# Swapping side chains on a nanobody against an ABC transporter subunit

The surface this nanobody covers has two parts: a strand at the very start of the target chain and a neighbouring, largely hydrophobic helical patch. The target is the periplasmic subunit of an ABC-type transporter from Syntrophaceticus schinkii, possibly just one domain of it. None of these binders has been made or assayed, so all structures and binding effects are predictions.

Target sequence: MIIKIASTSIPSGYEESEEAMKKKRSEIMSRPTWGKIDAVKSGKVYMLSSDIYTSPRAVVGIAYMAKWLHPELFQDVDPEAINKEFLEKFHGLELKGVWAYP

Starting nanobody: QVQLVESGGGVVQPGRSLRLSCAASGSTDDIFLEGWYRQAPGKQRELVASIFVRTGYTNYADSVKGRFTISRDNSKNTMYLQMNSLKPEDTAVYYCYAYLAYLDSEGYLHFPLYWGQGTQVTVSS

A model of the two together, with the target as the first chain:
């Protein structure tokens, strides 16, 4: 499994669309020397916003990582619902923007 | 690097209990997810239970829900599996595992996975 953290060169978070994450993921998936990597062959390549990888939002990023690592064990974990609750309780915001891709 | 050491395995009768321990040492601050796998003879490894180190949130395989309880003592870096109402189907080698998480300089997140050596649990009359 490959996870790329979207930082300053890959806009993500509340005011952003999926376009930058989608573009970067497509570039990773098409790298000539990476085509033999199991994650690339199986499509297990994910984008994760730096805004939910670092504290205090790390609980959201952890939920995404867990769901990607073990989907059968974490079937009832909903990372989007956790992020929605976090945004509402701590920032007074509705769920909006891009935080993980796909 | 992390080292994991299991203990508490043994032979017990059906309906009895065991408590497994997994002590972690080394670079334990980077551990974000710990848990237990088991492997019965002739079967693939199956996920049993997991715990998030920071939040204490737990998950269980359907086959063990209500019978097994995972917990962690963060001050001792030790994870436990309380196994109640044991069945012959629970007979397996139990492995603890730990996922670390670290970010490299190119922005790729890495999840090195460490395994214990395993402890045998045998449930038989």
């Amino acid at each position: 499994m490959i996870i790329k953290i979207a930082s300053t060169s890959i806009p993500s978070g509340y005011e952003e669309s999926e376009e930058a994450m989608k573009k970067k993921r497509s570039e990773i998936m098409s790298r000539p020397t990476w085509g033999k990597i199991d994650a690339v062959k199986s499509g297990k390549v994910y984008m994760l916003s730096s805004d939910i990888y670092t504290s205090p939002r790390a609980v959201v990023g952890i939920a995404y990582m867990a769901k990607w690592l073990h989907p059968e064990l974490f079937q009832d974990v909903d990372p989007e619902a956790i992020n929605k609750e976090f945004l509402e309780k701590f920032h007074g915001l509705e769920l909006k923007g891009v935080w993980a891709y796909p | 690097q992390v080292q994991l050491v299991e203990s508490g395995g043994g032979v017990v009768q059906p309906g009895r209990s065991l408590r497994l321990s997994c002590a972690a040492s080394g670079s334990t601050d980077d551990i974000f997810l710990e848990g237990w796998y088991r492997q019965a003879p002739g079967k693939q490894r199956e996920l049993v239970a997991s715990i998030f180190v920071r939040t204490g949130y737990t998950n269980y395989a359907d086959s063990v829900k209500g019978r097994f309880t995972i917990s962690r003592d963060n001050s001792k870096n030790t994870m436990y599996l309380q196994m109640n109402s044991l069945k012959p189907e629970d007979t397996a080698v139990y492995y603890c595992y730990a996922y670390l998480a670290y970010l490299d300089s190119e922005g790729y997140l890495h999840f090195p996975l460490y395994w214990g050596q395993g402890t045998q649990v045998t449930v038989s009359s």

Residues are numbered sequentially along each chain, not by an antibody scheme. Swaps are always in the binder. Each mutant is built on and compared with the reference, the best design so far.

## 1. Y99Q, E106D and G107D

Q: In CDR3, Tyr99 rests against target Leu69 and His70, while Glu106 and Gly107 make backbone hydrogen bonds with target Lys4 and Ile5. What do Y99Q, E106D and G107D do?

A: Predicted binding is improved, and this mutant becomes the reference. Gln99 keeps Leu69 and hydrogen-bonds to His70. The backbone bonds persist, and Asp107 also touches Ile5 and hydrogen-bonds to target Ser7. The added polar bonds may explain the gain, though no swap can be credited alone.

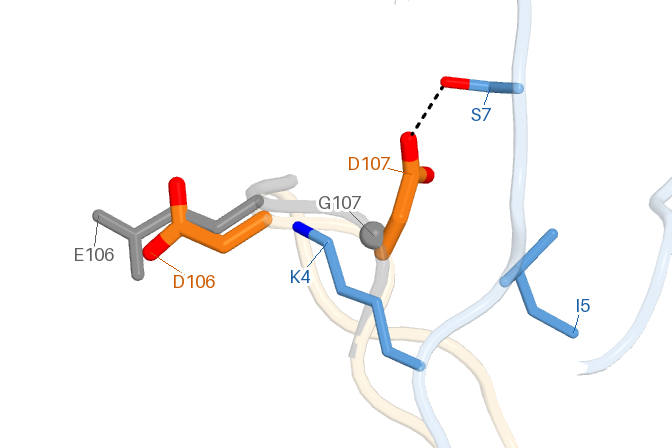
G107D and E106D beside target Lys4, Ile5 and Ser7, with old side chains gray, new ones orange and target residues blue. The close-ups each come from a single predicted structure, whose polar contacts are dashed; the discussion ignores those that don't recur across predictions.

## 2. F32R and L109G

Q: Phe32 in CDR1 touches target Leu69. Leu109 pairs its backbone with target Ile3 and nestles among Ile3, Ile5, Tyr53 and Met65. How does F32R with L109G fare?

A: Predicted binding is sharply reduced, and no reliable binding pose emerges. Glycine probably leaves a hydrophobic hollow empty, while arginine brings charge to a nonpolar contact.

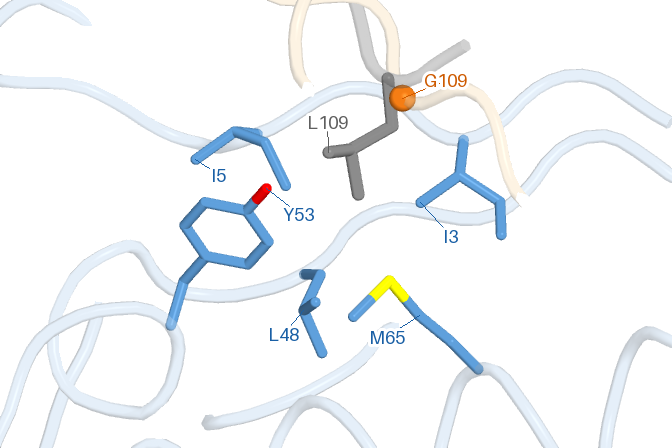
L109G among target Ile3, Ile5, Leu48, Tyr53 and Met65.

## 3. A101V, Y108D and L109V

Q: Ala101 grazes target Tyr53 and Met65, beside Leu109's hollow. Tyr108 lies against target Ile2, Lys4 and Trp34 and hydrogen-bonds to Arg31. What follows from A101V, Y108D and L109V?

A: The trio is expected to reduce affinity greatly, and the binder cannot be placed with confidence. Aspartate lacks tyrosine's broad ring, and valine may be too short to fill the hollow.

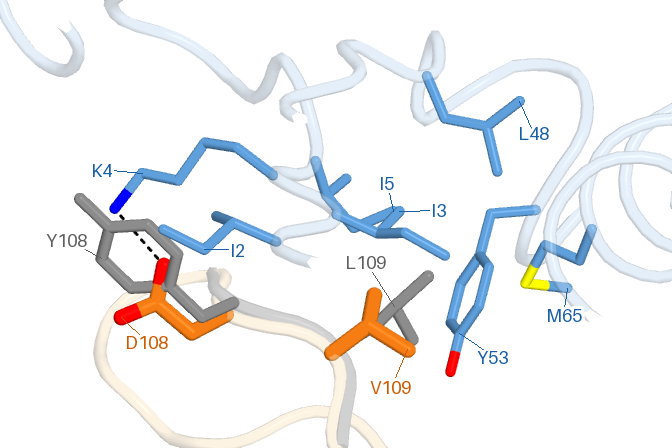
L109V and Y108D near target Ile2, Ile3, Lys4, Ile5, Tyr53 and Met65.

## 4. L33T, S50T and L103F

Q: Leu33 contacts target Phe74, Ser50 just brushes it, and Leu103 leans on target Ile5. What happens with L33T, S50T and L103F?

A: Predicted binding is much reduced, with no dependable model of the complex. Threonine at 33 may weaken the hydrophobic contact, or phenylalanine may crowd the strand, but the cause is unresolved.

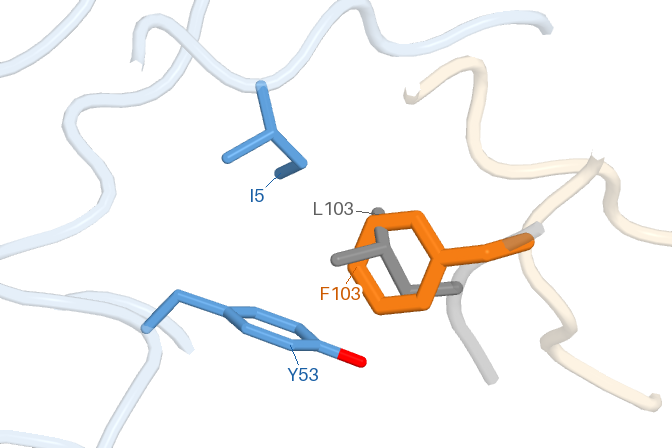
L103F beside target Ile5 and Tyr53.

## 5. Q99F and D106E

Q: Gln99 touches target Leu69 and hydrogen-bonds to His70, and Asp106 makes a backbone bond with target Lys4. Where do Q99F and D106E lead?

A: They are expected to reduce affinity severely, leaving the pose uncertain. Phenylalanine cannot replace glutamine's hydrogen bond. Yet the starting design docks with an aromatic at 99 and glutamate at 106, so the size of the loss is hard to explain.

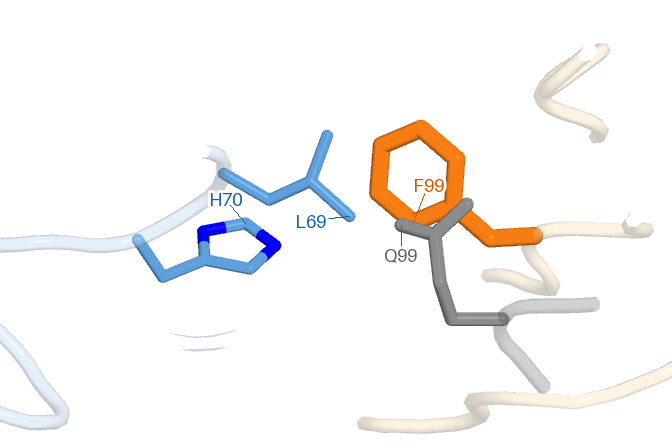
Q99F beside target Leu69 and His70.

## 6. F32I and D107H

Q: Phe32 meets target Leu69. Asp107 touches target Ile5, pairs with its backbone and hydrogen-bonds to Ser7. What is the effect of F32I and D107H?

A: Predicted binding is reduced. Ile32 makes no lasting contact, and His107 keeps only the backbone bond. Binder Leu33 and Leu109 also lose target Phe74 and Met65, respectively. Loosening on both the helical patch and the strand probably accounts for the decline.

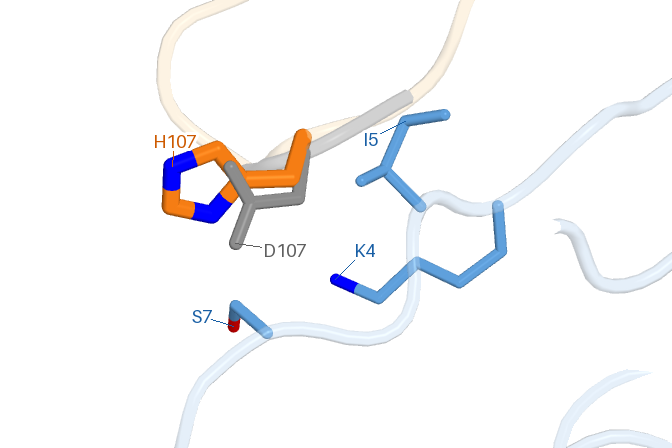
D107H beside target Lys4, Ile5 and Ser7.

## 7. T55D and L103S

Q: Thr55 in CDR2 sits against target Val59, and Leu103 against target Ile5. How do T55D and L103S affect binding?

A: The pair is expected to enhance affinity and gives the new reference. Asp55 only grazes Val59, while Ser103 makes a backbone hydrogen bond with target Tyr53. Binder Phe32 gains target Ile62, and Phe111 trades target Met65 for Met1. A smaller residue at 103 may let the loop settle differently, though T55D could also contribute.

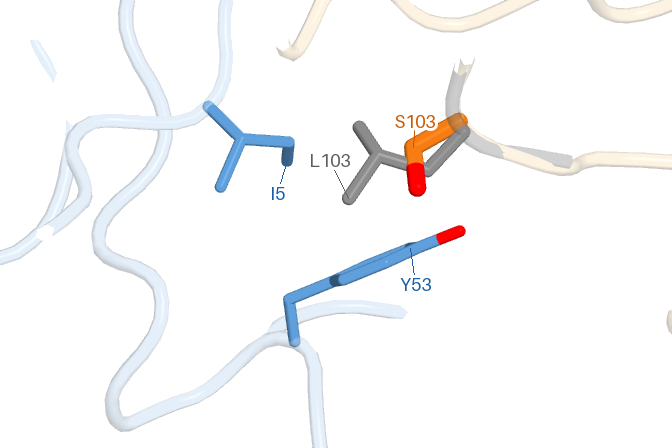
L103S beside target Ile5 and Tyr53.

## 8. L33I and F52H

Q: Leu33 touches target Phe74, and Phe52 in CDR2 fits against target Ile62, Ala66 and Phe74. What comes of L33I and F52H?

A: Predicted binding is greatly reduced, and the binder shifts. Neither new residue holds a steady contact, and binder Phe32 loses target Ile62 and Leu69. New contacts near the start of the target chain do not compensate. Histidine is probably too polar for this patch, and isoleucine's branching may also matter.

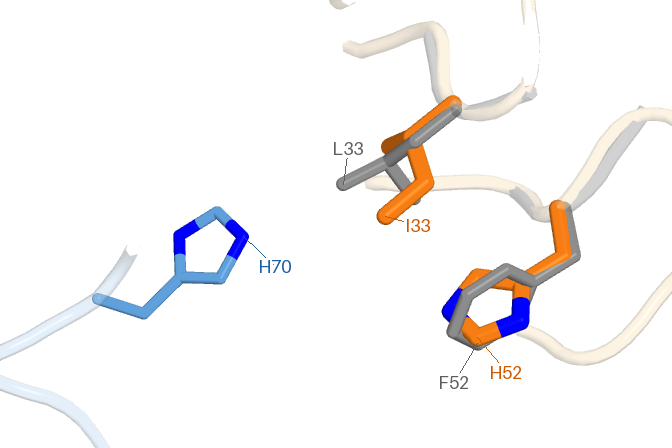
F52H and L33I with target His70, the old binder laid onto the new pose.

## 9. D107Y and Y108G

Q: Asp107 engages target Lys4, Ile5 and Ser7, while Tyr108 reaches target Ile2, Lys4, Arg31 and Trp34. What do D107Y and Y108G bring?

A: A large reduction in predicted binding, with no trustworthy pose. Glycine removes the ring and may make the strand-pairing segment too flexible. Tyrosine at 107 is unlikely to reproduce aspartate's short reach to Ser7.

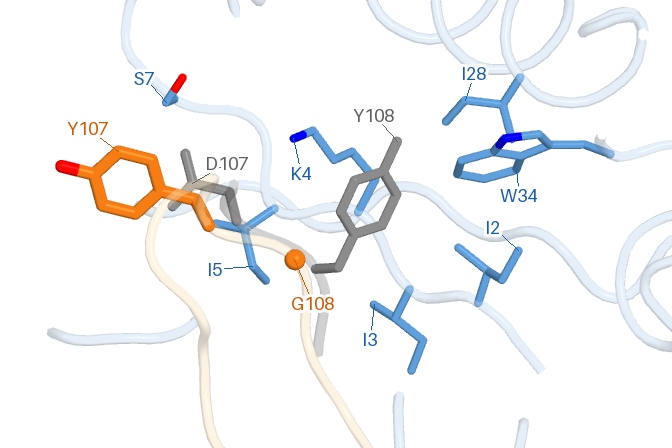
Y108G and D107Y near target Ile2, Lys4, Ile5, Ser7 and Trp34.

## 10. S50N, Y108H and L109H

Q: Ser50 skims target Leu73 and Phe74. Tyr108 covers target Ile2, Lys4 and Trp34, and Leu109 sits between target Ile3, Ile5, Tyr53 and Met65. How do S50N, Y108H and L109H perform?

A: They are expected to reduce affinity steeply, and no convincing complex forms. Histidine at 109 would bury polar atoms among hydrophobic ones, and at 108 it may fall short of target Arg31.

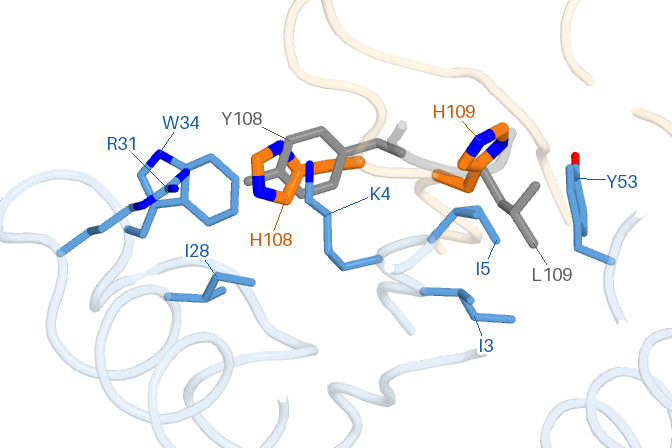
Y108H and L109H near target Ile3, Lys4, Ile5, Arg31, Trp34 and Tyr53.

## 11. S103L and D107G

Q: Ser103 has its backbone bond with target Tyr53, and Asp107 contacts target Lys4, Ile5 and Ser7. What if S103L and D107G restore the starting residues?

A: Predicted binding is reduced. Leu103 returns to Ile5 but gives up the Tyr53 bond, and Gly107 retains only its backbone pairing. The lost hydrogen bonds appear to be worth more than the recovered hydrophobic contact.

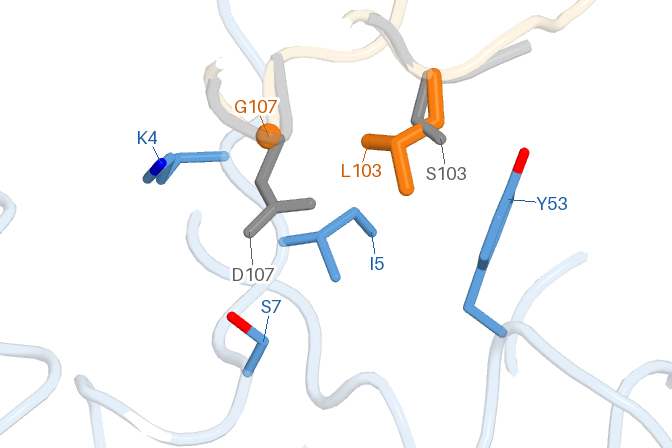
D107G and S103L beside target Lys4, Ile5, Ser7 and Tyr53.

## 12. S103D, L109F and F111S

Q: Ser103 bonds with target Tyr53, Leu109 fills the hollow by target Ile3 and Ile5, and Phe111 touches target Met1, Ile3 and Leu69. What results from S103D, L109F and F111S?

A: Predicted binding is drastically reduced, and the binder's position is unclear. Serine cannot cover the hydrophobic surface that Phe111 does, and a rigid ring at 109 may fit poorly. The part played by Asp103 is unknown.

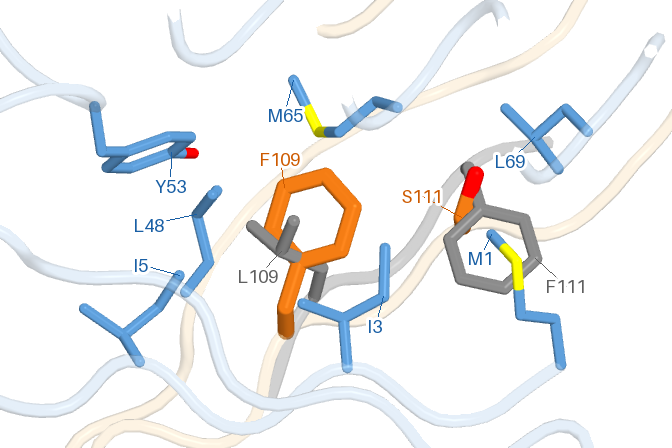
L109F and F111S near target Met1, Ile3, Ile5, Tyr53, Met65 and Leu69.

## 13. Y102W, D107E and L109Y

Q: Tyr102 lightly touches target Tyr53, Asp107 bonds with target Ile5 and Ser7, and Leu109 contacts target Ile3, Ile5, Tyr53 and Met65. How about Y102W, D107E and L109Y?

A: This combination is expected to reduce affinity considerably, despite new polar contacts. Glu107 keeps the Ser7 bond and forms a salt bridge with target Lys4. Tyr109 hydrogen-bonds to Tyr53 but loses side-chain contact with Ile3 and Met65, and Trp102 finds no stable partner. Poorer filling of the hollow may outweigh the additions.

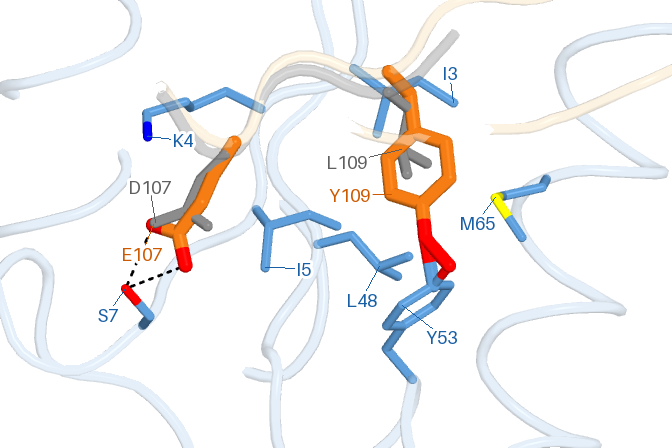
L109Y and D107E near target Ile3, Lys4, Ile5, Ser7, Tyr53 and Met65.

## 14. Y57R, S103L and D107G

Q: Tyr57 in CDR2 has no persistent target contact, while Ser103 and Asp107 hydrogen-bond to target Tyr53 and Ser7. What happens when Y57R joins S103L and D107G?

A: Predicted binding is reduced, as in mutant 11. Arg57 merely brushes target Val59, Ala63 and Ile82. Leu103 touches target Ile5 and Tyr53, but the hydrogen bonds to Tyr53 and Ser7 are again missing, which is the likely cost.

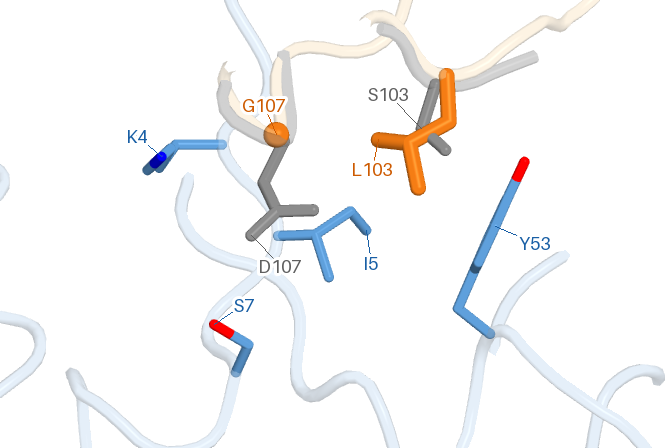
D107G and S103L with target Lys4, Ile5, Ser7 and Tyr53.

## 15. Y57K and L109I

Q: Tyr57 has no steady partner, and Leu109 sits among target Ile3, Ile5, Tyr53 and Met65. What do Y57K and L109I change?

A: Predicted binding is improved, making this the reference. Lys57 likewise makes no steady contact, and Ile109 keeps all of leucine's partners. Binder Arg54 gains target Ile62, and Ser103 now rests against Tyr53. Isoleucine preserves leucine's size, and its branching may favor a strand conformation, but the contacts do not reveal which swap helps.

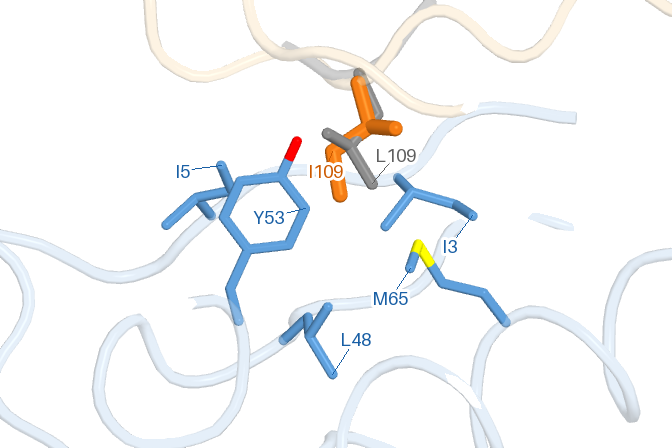
L109I among target Ile3, Ile5, Leu48, Tyr53 and Met65.

## 16. R54L and F111E

Q: Arg54 hydrogen-bonds to target Ser55 and lies along Ala58 and Ile62. Phe111 contacts target Met1, Ile3 and Leu69. How does R54L with F111E turn out?

A: It is expected to reduce affinity substantially. Leu54 keeps only Ile62, and Glu111 only Leu69. Losing the Ser55 bond and placing a charge on hydrophobic surface probably both hurt.

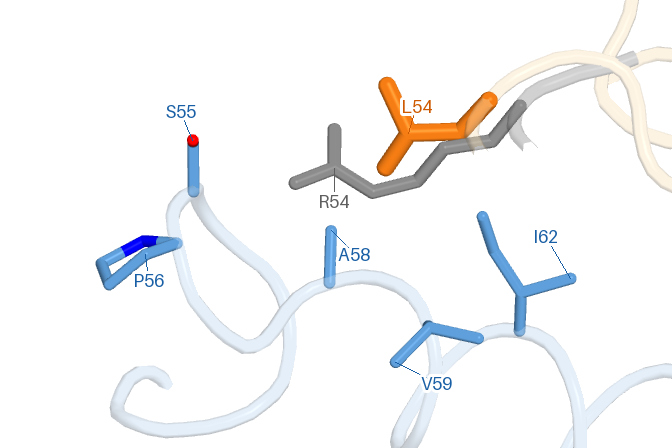
R54L beside target Ser55, Pro56, Ala58, Val59 and Ile62.

## The best design

Mutant 15 is the best overall, with a confidently modelled interface and predicted binding much improved over the start. It carries T55D, Y57K, Y99Q, L103S, E106D, G107D and L109I.

Final nanobody: QVQLVESGGGVVQPGRSLRLSCAASGSTDDIFLEGWYRQAPGKQRELVASIFVRDGKTNYADSVKGRFTISRDNSKNTMYLQMNSLKPEDTAVYYCYAQLAYSDSDDYIHFPLYWGQGTQVTVSS

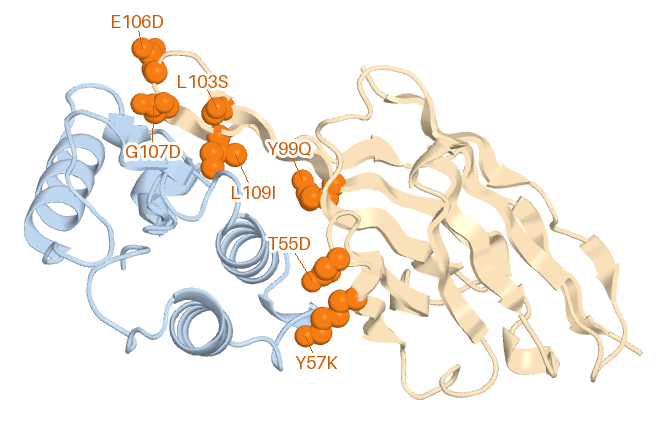
The final complex, with the target pale blue, the binder pale orange and side chains that differ from the start as orange spheres.

## What this target wants

Since every mutant combines swaps, these preferences are inferred. The predictions favor a CDR3 whose positions 106 to 109 run along target Ile3 to Ile5, held by backbone hydrogen bonds. They favor aspartate at 107 to reach target Ser7, tyrosine at 108 to cover Ile2 and Lys4 and bond to Arg31, and isoleucine or leucine in the hollow at 109. Serine suits 103, beside target Tyr53.

Around the helical patch, the predictions favor binder Phe32, Leu33, Phe52 and Phe111 against target Ile62, Ala66, Leu69 and Phe74. Binder Gln99 and Arg54 add hydrogen bonds to target His70 and Ser55.

The models argue against smaller, aromatic or polar residues at 109, replacing Tyr108, and putting polar or charged groups in place of those phenylalanines. An extra salt bridge is not expected to rescue a design that gives up this hydrophobic fit.